# Substitutions in a nanobody modelled against a MaoC-like protein

Target, a MaoC-like domain-containing protein from Candidatus Lokiarchaeota archaeon: MNETSFKVENLTVGQELPSYSVKVESKIYRRYNRLIREINPIHLNKSYAQKLGFENIVVAGNFLFTFIPKWILDWIPIPSALKKATVYFENPVYPDEEIIHKGTIQEIEELSGQIKVICEYHVEKGDGTPTSKGKIILNFKK

Starting nanobody, numbered sequentially rather than by an antibody scheme: QVQLVESGGGLVQAGGSLRLSCAASGSISSFIEIGWYRQAPGKQRELVAAIFNGFIEAYADSVKGRFTLSRDNAKNTVYLQMNSLKPEDTAVYYCNVKKRRQYWGQGTQVTVSS

The site on the target joined a strand, Lys83 to Phe89, to a helical surface bearing Asn62, Phe65, Thr66 and Pro69, with Ile36 and Arg37 on its flank. In the starting model, binder Phe55, Glu57 and Tyr59, all in CDR2, made backbone hydrogen bonds along that strand, while binder Phe52, Ile56 and Ala58 gathered around target Phe65. Every structure and binding outcome here was computed, and none was measured. Each round began from the best design so far, the parent sequence.

## Round 1

For F52H+F55G, predicted binding fell steeply. Binder Phe52 had rested on target Phe65, and Phe55 on target Pro69 and Leu82, but the variant could not be placed reliably. Glycine removes a side chain and loosens the backbone, a plausible liability beside a paired strand, though the two substitutions were not separated.

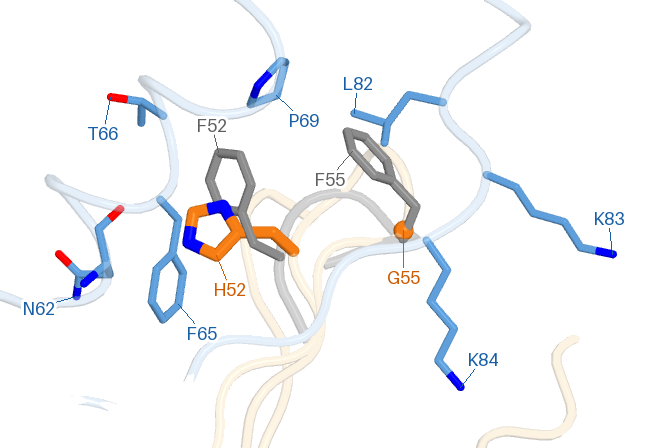
F52H+F55G near target Phe65, Pro69 and Leu82, with old side chains gray, new ones orange and target residues blue. Throughout, dashed lines are the polar contacts of just the one model drawn; the text follows the consensus of the predictions, so the two can differ.

## Round 2

With E33L+E57Q, the binder was predicted to hold the target far less tightly, and no dependable complex emerged. Binder Glu57 had formed a salt bridge with target Lys84, which neutral glutamine cannot make. Glu33, in CDR1, had no consistent contact. Either loss of charge could have mattered.

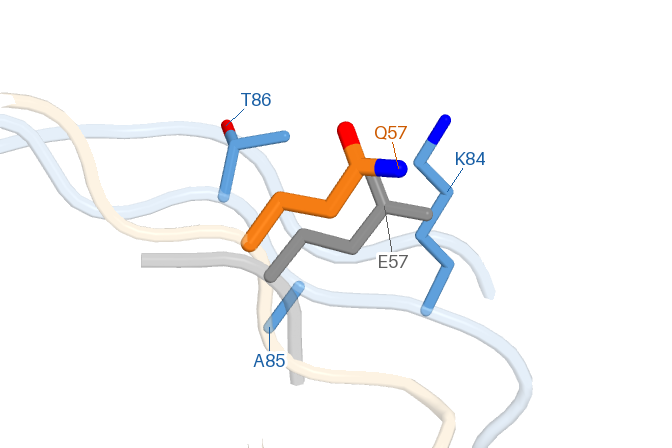
E57Q beside target Lys84, Ala85 and Thr86.

## Round 3

Against the parent sequence, F52S+Y59D was predicted to make a much poorer binder, again with no trustworthy placement. Small polar residues replaced the binder rings that had lain against target Phe65 and Tyr88. Aspartate also favors strand conformations poorly, which may have disturbed the backbone bonds to target Val87 and Phe89.

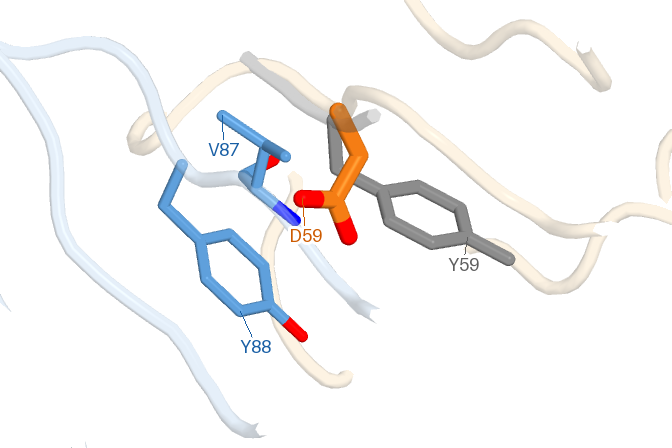
Y59D near target Val87 and Tyr88, with the variant laid onto the earlier design's pose.

## Round 4

Predicted affinity was retained with E57Q+Y59F, and the parent sequence stayed. Binder Gln57 lost the salt bridge but still lay against target Lys84, Phe59 still met target Tyr88, and both kept their backbone bonds. The charge and hydroxyl thus seemed dispensable, casting suspicion on E33L in round 2.

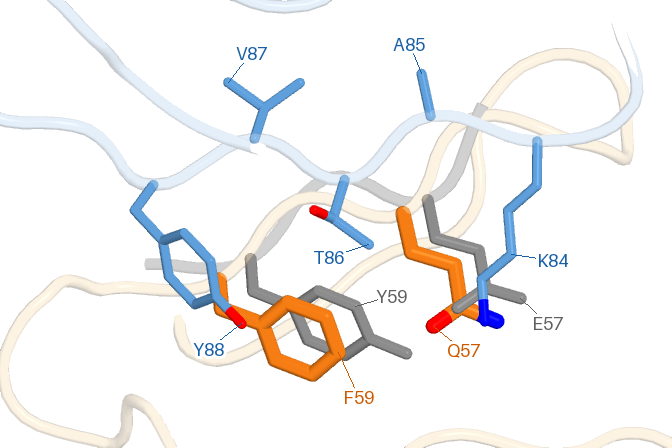
E57Q+Y59F along target Lys84 to Tyr88.

## Round 5

Under F52I+R100K, modelled binding was essentially unaffected, so neither was kept. Binder Ile52 preserved the contact with target Phe65 and added Asn62, suggesting that a ring was unnecessary. Lys100 in CDR3, like the arginine, only grazed the Ile36 region of the target. Binder Glu33 gained a hydrogen bond to target Asn62.

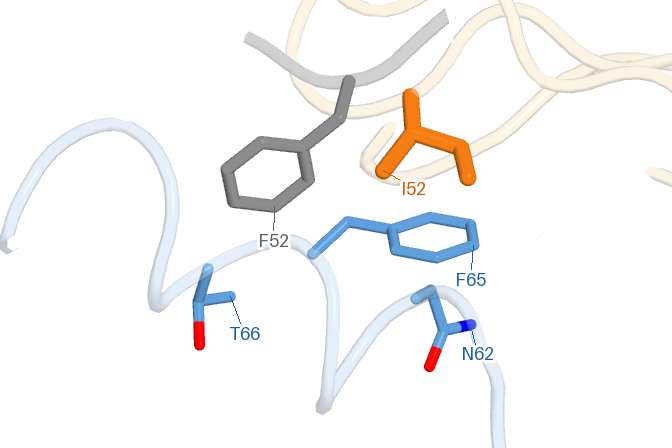
F52I near target Asn62, Phe65 and Thr66.

## Round 6

Following F52H+R101S, the complex showed about the same predicted binding, and the parent sequence stood. Binder His52 sat on target Phe65 as phenylalanine had, and Ser101 reached target Arg37, where arginine had lacked a stable contact. Tolerance of histidine here pointed to F55G as the likelier problem in round 1.

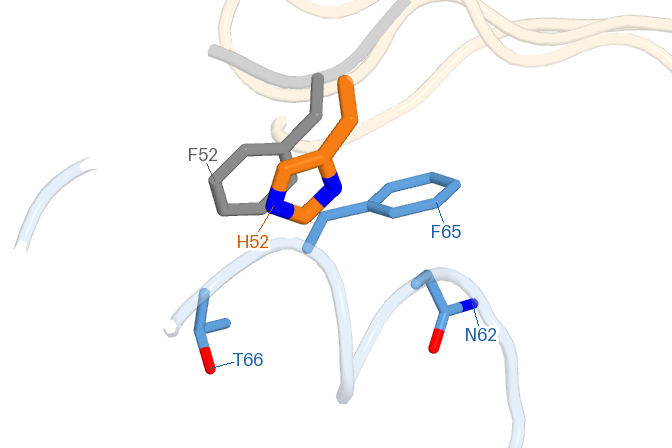
F52H near target Asn62, Phe65 and Thr66.

## Round 7

For I32F+F55W, predicted binding rose, and both were carried forward. Binder Phe32, in CDR1, reached target Asn62, whereas isoleucine had made no lasting contact. Trp55 kept the contacts with target Pro69 and Leu82 and spread onto Lys84 and Ala85. Either larger side chain may have helped by covering more surface.

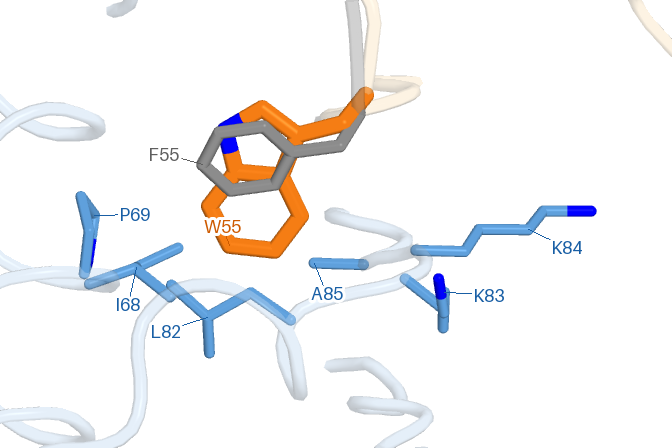
F55W near target Pro69, Leu82, Lys84 and Ala85.

## Round 8

With R100G, the binder was predicted to bind about as tightly, and the substitution was dropped. Binder residue 100 only brushed target Ile36 and Arg37 before and after, so the arginine side chain probably contributed little.

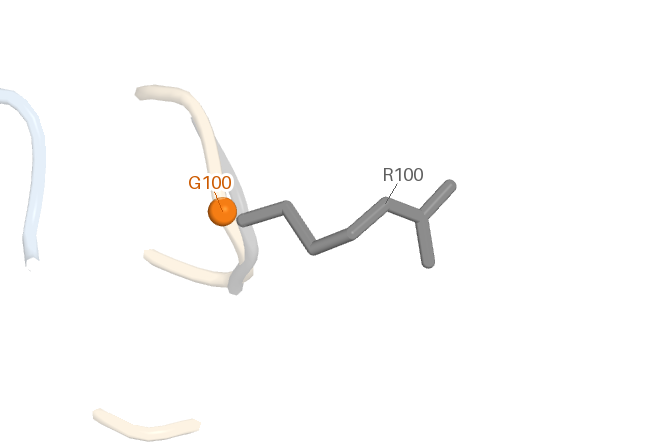
R100G, with no target residue close enough to draw.

## Round 9

Against the parent sequence, F52N+A58H was predicted to give a far weaker binder, with no reliable bound model. Binder Ala58 had fitted against target Phe65 and Phe89, where histidine may have been too bulky. Asparagine at 52 also gave up the ring that had met target Asn62 and Phe65, so the cause remained ambiguous.

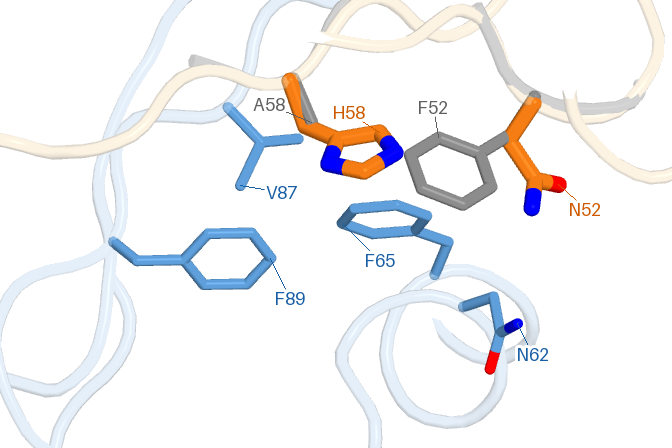
F52N+A58H near target Asn62, Phe65, Val87 and Phe89.

## Round 10

Predicted affinity improved with N53L, which joined the parent sequence. Neither asparagine nor leucine at this binder CDR2 position touched the target consistently, so the contacts did not explain the gain.

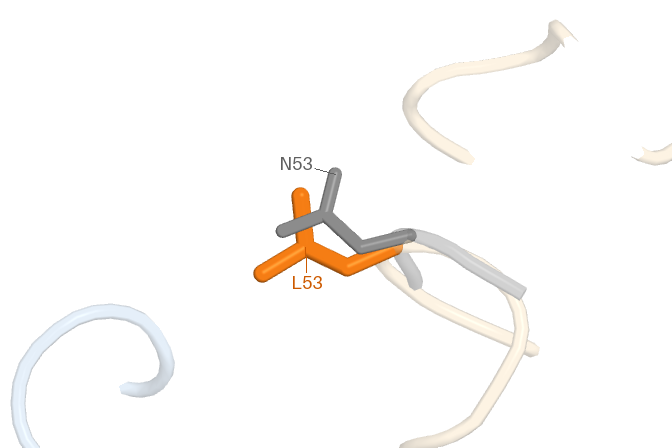
N53L, with no target residue near enough to show.

## Round 11

Under F52W+R100W, modelled binding was worse, and both were discarded. Binder Trp52 added target Thr66 to Asn62 and Phe65, while Trp100 stayed peripheral. However, binder Ile56 lost target Ala85, and binder Gln102 lost target Ile39. The extra bulk may have shifted the fit.

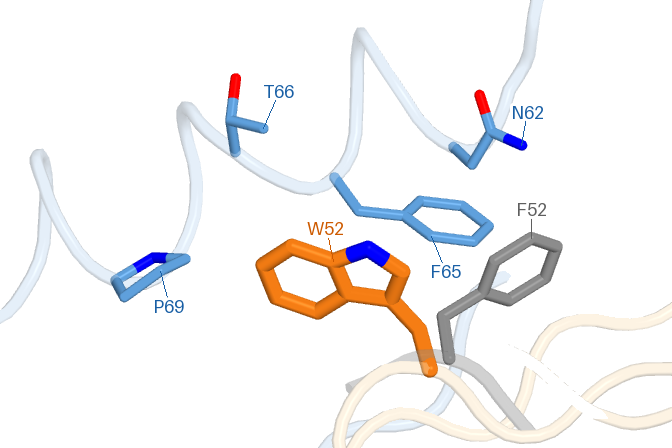
F52W near target Asn62, Phe65, Thr66 and Pro69.

## Round 12

Following R101W, the complex showed little change in predicted binding, and the parent sequence remained. Binder Trp101 lay against target Arg37, which the arginine had not steadily engaged. An indole is a reasonable partner for arginine, but that contact brought no clear gain.

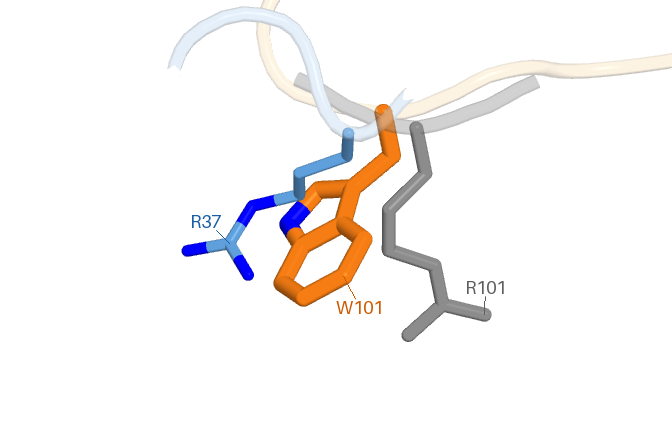
R101W beside target Arg37.

## Round 13

For W55V+K98I, predicted binding increased, and both were adopted. Binder Val55 gave up packing against target Pro69, Lys84 and Ala85 but kept Leu82, Lys83 and the backbone bond to Ala85. Binder Ile56 now covered Pro69. In CDR3, Ile98 settled against target Ile36 and Asn62, where lysine had only skimmed Asn62. Valine suits strands and isoleucine suits a nonpolar neighbor, so either could have contributed.

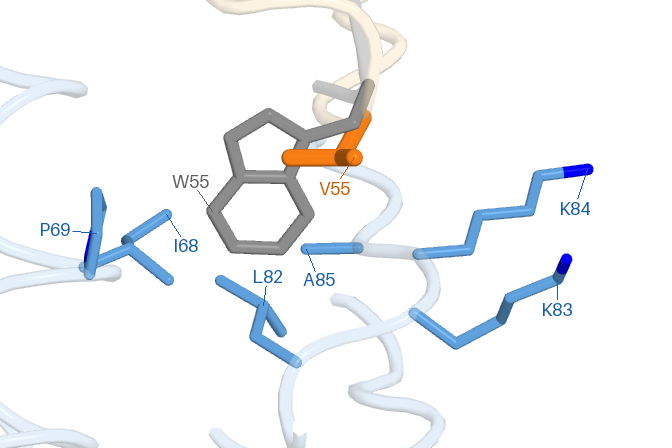
W55V near target Pro69, Leu82, Lys83 and Ala85.

## Round 14

With E57L+Y59F, the binder was predicted to bind much less tightly, and it took up a different pose. Both binder positions lost their bonds to the target strand: Leu57 had no stable partner, and Phe59 only grazed target Tyr48. Since Y59F had been tolerated alongside Gln57 in an earlier parent sequence, leucine was the likelier cause, perhaps because target Lys84 favors a polar neighbor.

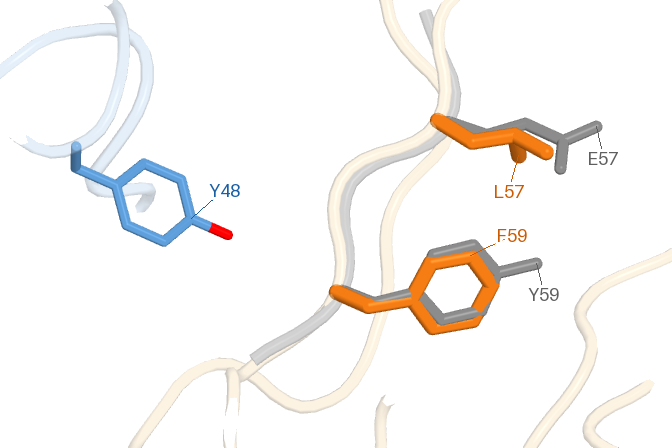
E57L+Y59F near target Tyr48, with the old binder laid onto the new pose.

## Round 15

Against the parent sequence, I98T was predicted to leave a poorer binder. Binder Thr98 lost target Asn62 and scarcely reached Ile36. Threonine is branched like isoleucine but smaller and more polar, so this single substitution argued that nonpolar packing at 98 mattered.

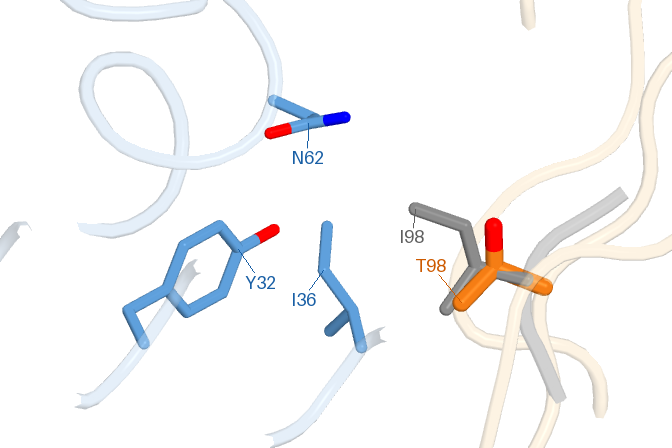
I98T near target Tyr32, Ile36 and Asn62.

## Round 16

Predicted affinity was greatly diminished with I56F+E57D. Binder Phe56 extended beyond target Phe65 and Pro69 to Ile68, Leu82 and Ala85, and Asp57 kept its salt bridge and backbone bonds but stopped packing against target Lys84. Further along, binder Ala58 lost target Val87, and binder Ala60 and Asp61 lost target Phe89. The larger ring or the shorter acid may have pried that end of the pairing loose.

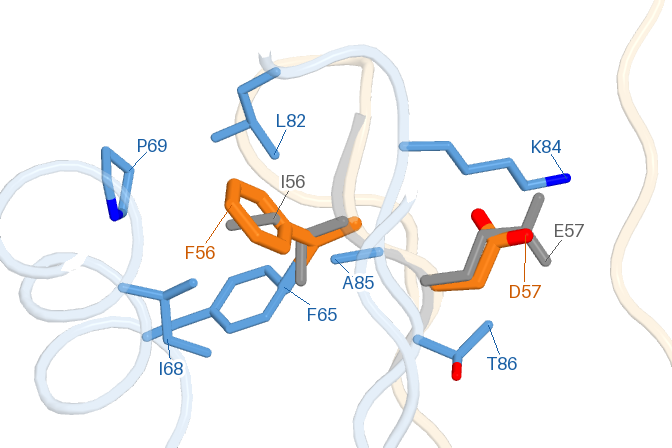
I56F+E57D near target Phe65, Pro69, Leu82 and Lys84.

## Round 17

Under F32Y+F52P, modelled binding was far worse. Binder Phe32 had packed against target Asn62 and Thr66, but tyrosine only brushed Thr66 and the target's own Tyr32. Binder Pro52 kept target Phe65 but lost Asn62. Binder Glu33 lost its hydrogen bond to Asn62, and binder Ala58 and Ala60 left target Phe89. Proline may have distorted CDR2, or the added hydroxyl may have fitted badly.

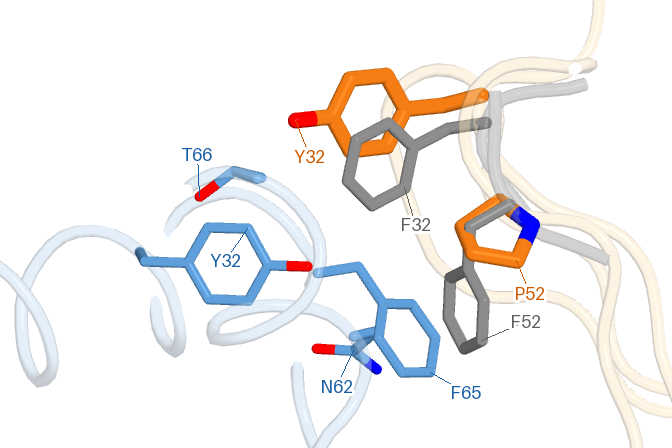
F32Y+F52P near target Tyr32, Asn62, Phe65 and Thr66.

## Round 18

Following F52I+R101W, the complex showed improved predicted binding, and both were kept. Binder Ile52 held target Asn62 but left Phe65, while binder Glu33 packed against Asn62 and binder Leu53 reached target Thr66. Trp101 removed a positive charge now lying close to target Arg37 and packed against both Arg37 and Ile36. Each substitution had appeared in a neutral round, so the gain may have depended on their pairing or on the changed parent sequence.

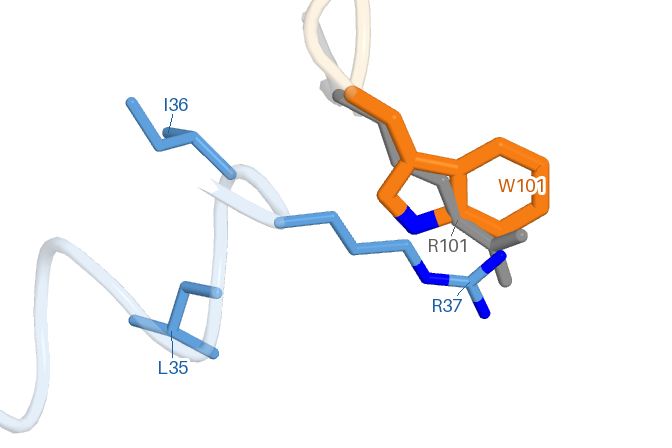
R101W near target Leu35, Ile36 and Arg37.

## The final design

The best design overall carried I32F+F52I+N53L+F55V+K98I+R101W. It was predicted to bind far better than the starting nanobody, with a confidently modelled interface.

Final sequence: QVQLVESGGGLVQAGGSLRLSCAASGSISSFFEIGWYRQAPGKQRELVAAIILGVIEAYADSVKGRFTLSRDNAKNTVYLQMNSLKPEDTAVYYCNVIKRWQYWGQGTQVTVSS

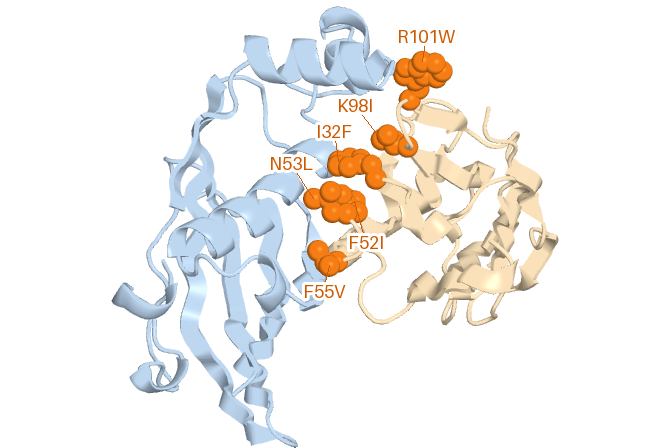
The final complex, with the target pale blue, the binder pale orange and side chains that differ from the start as orange spheres.

## What this target wants

The predictions favored a binder that paired its backbone with target Ala85, Val87 and Phe89 through positions 55, 57, 59 and 61. Along that stretch they favored valine or an aromatic at 55, isoleucine at 56, alanine at 58 and an aromatic at 59 against target Tyr88. Position 57 appeared to need a long polar side chain beside target Lys84, though not necessarily a charge.

Around target Asn62 and Thr66, the preferred binder residues were Phe32, a hydrogen-bonding Glu33, a medium-sized residue such as Ile52, and Leu53. Near target Ile36 and Arg37, the models favored Ile98 and, in the final combination, Trp101. Binder position 100 seemed to matter little.

The clearest substitution to avoid was threonine at binder position 98. Gly55, Leu57 and Leu33 were suspect by comparison between rounds. Extra bulk at 56 or 58, aspartate at 57 or 59, tyrosine at 32, and serine, asparagine, proline or tryptophan at 52 appeared only in pairs predicted to bind worse, so each remained a caution rather than a rule.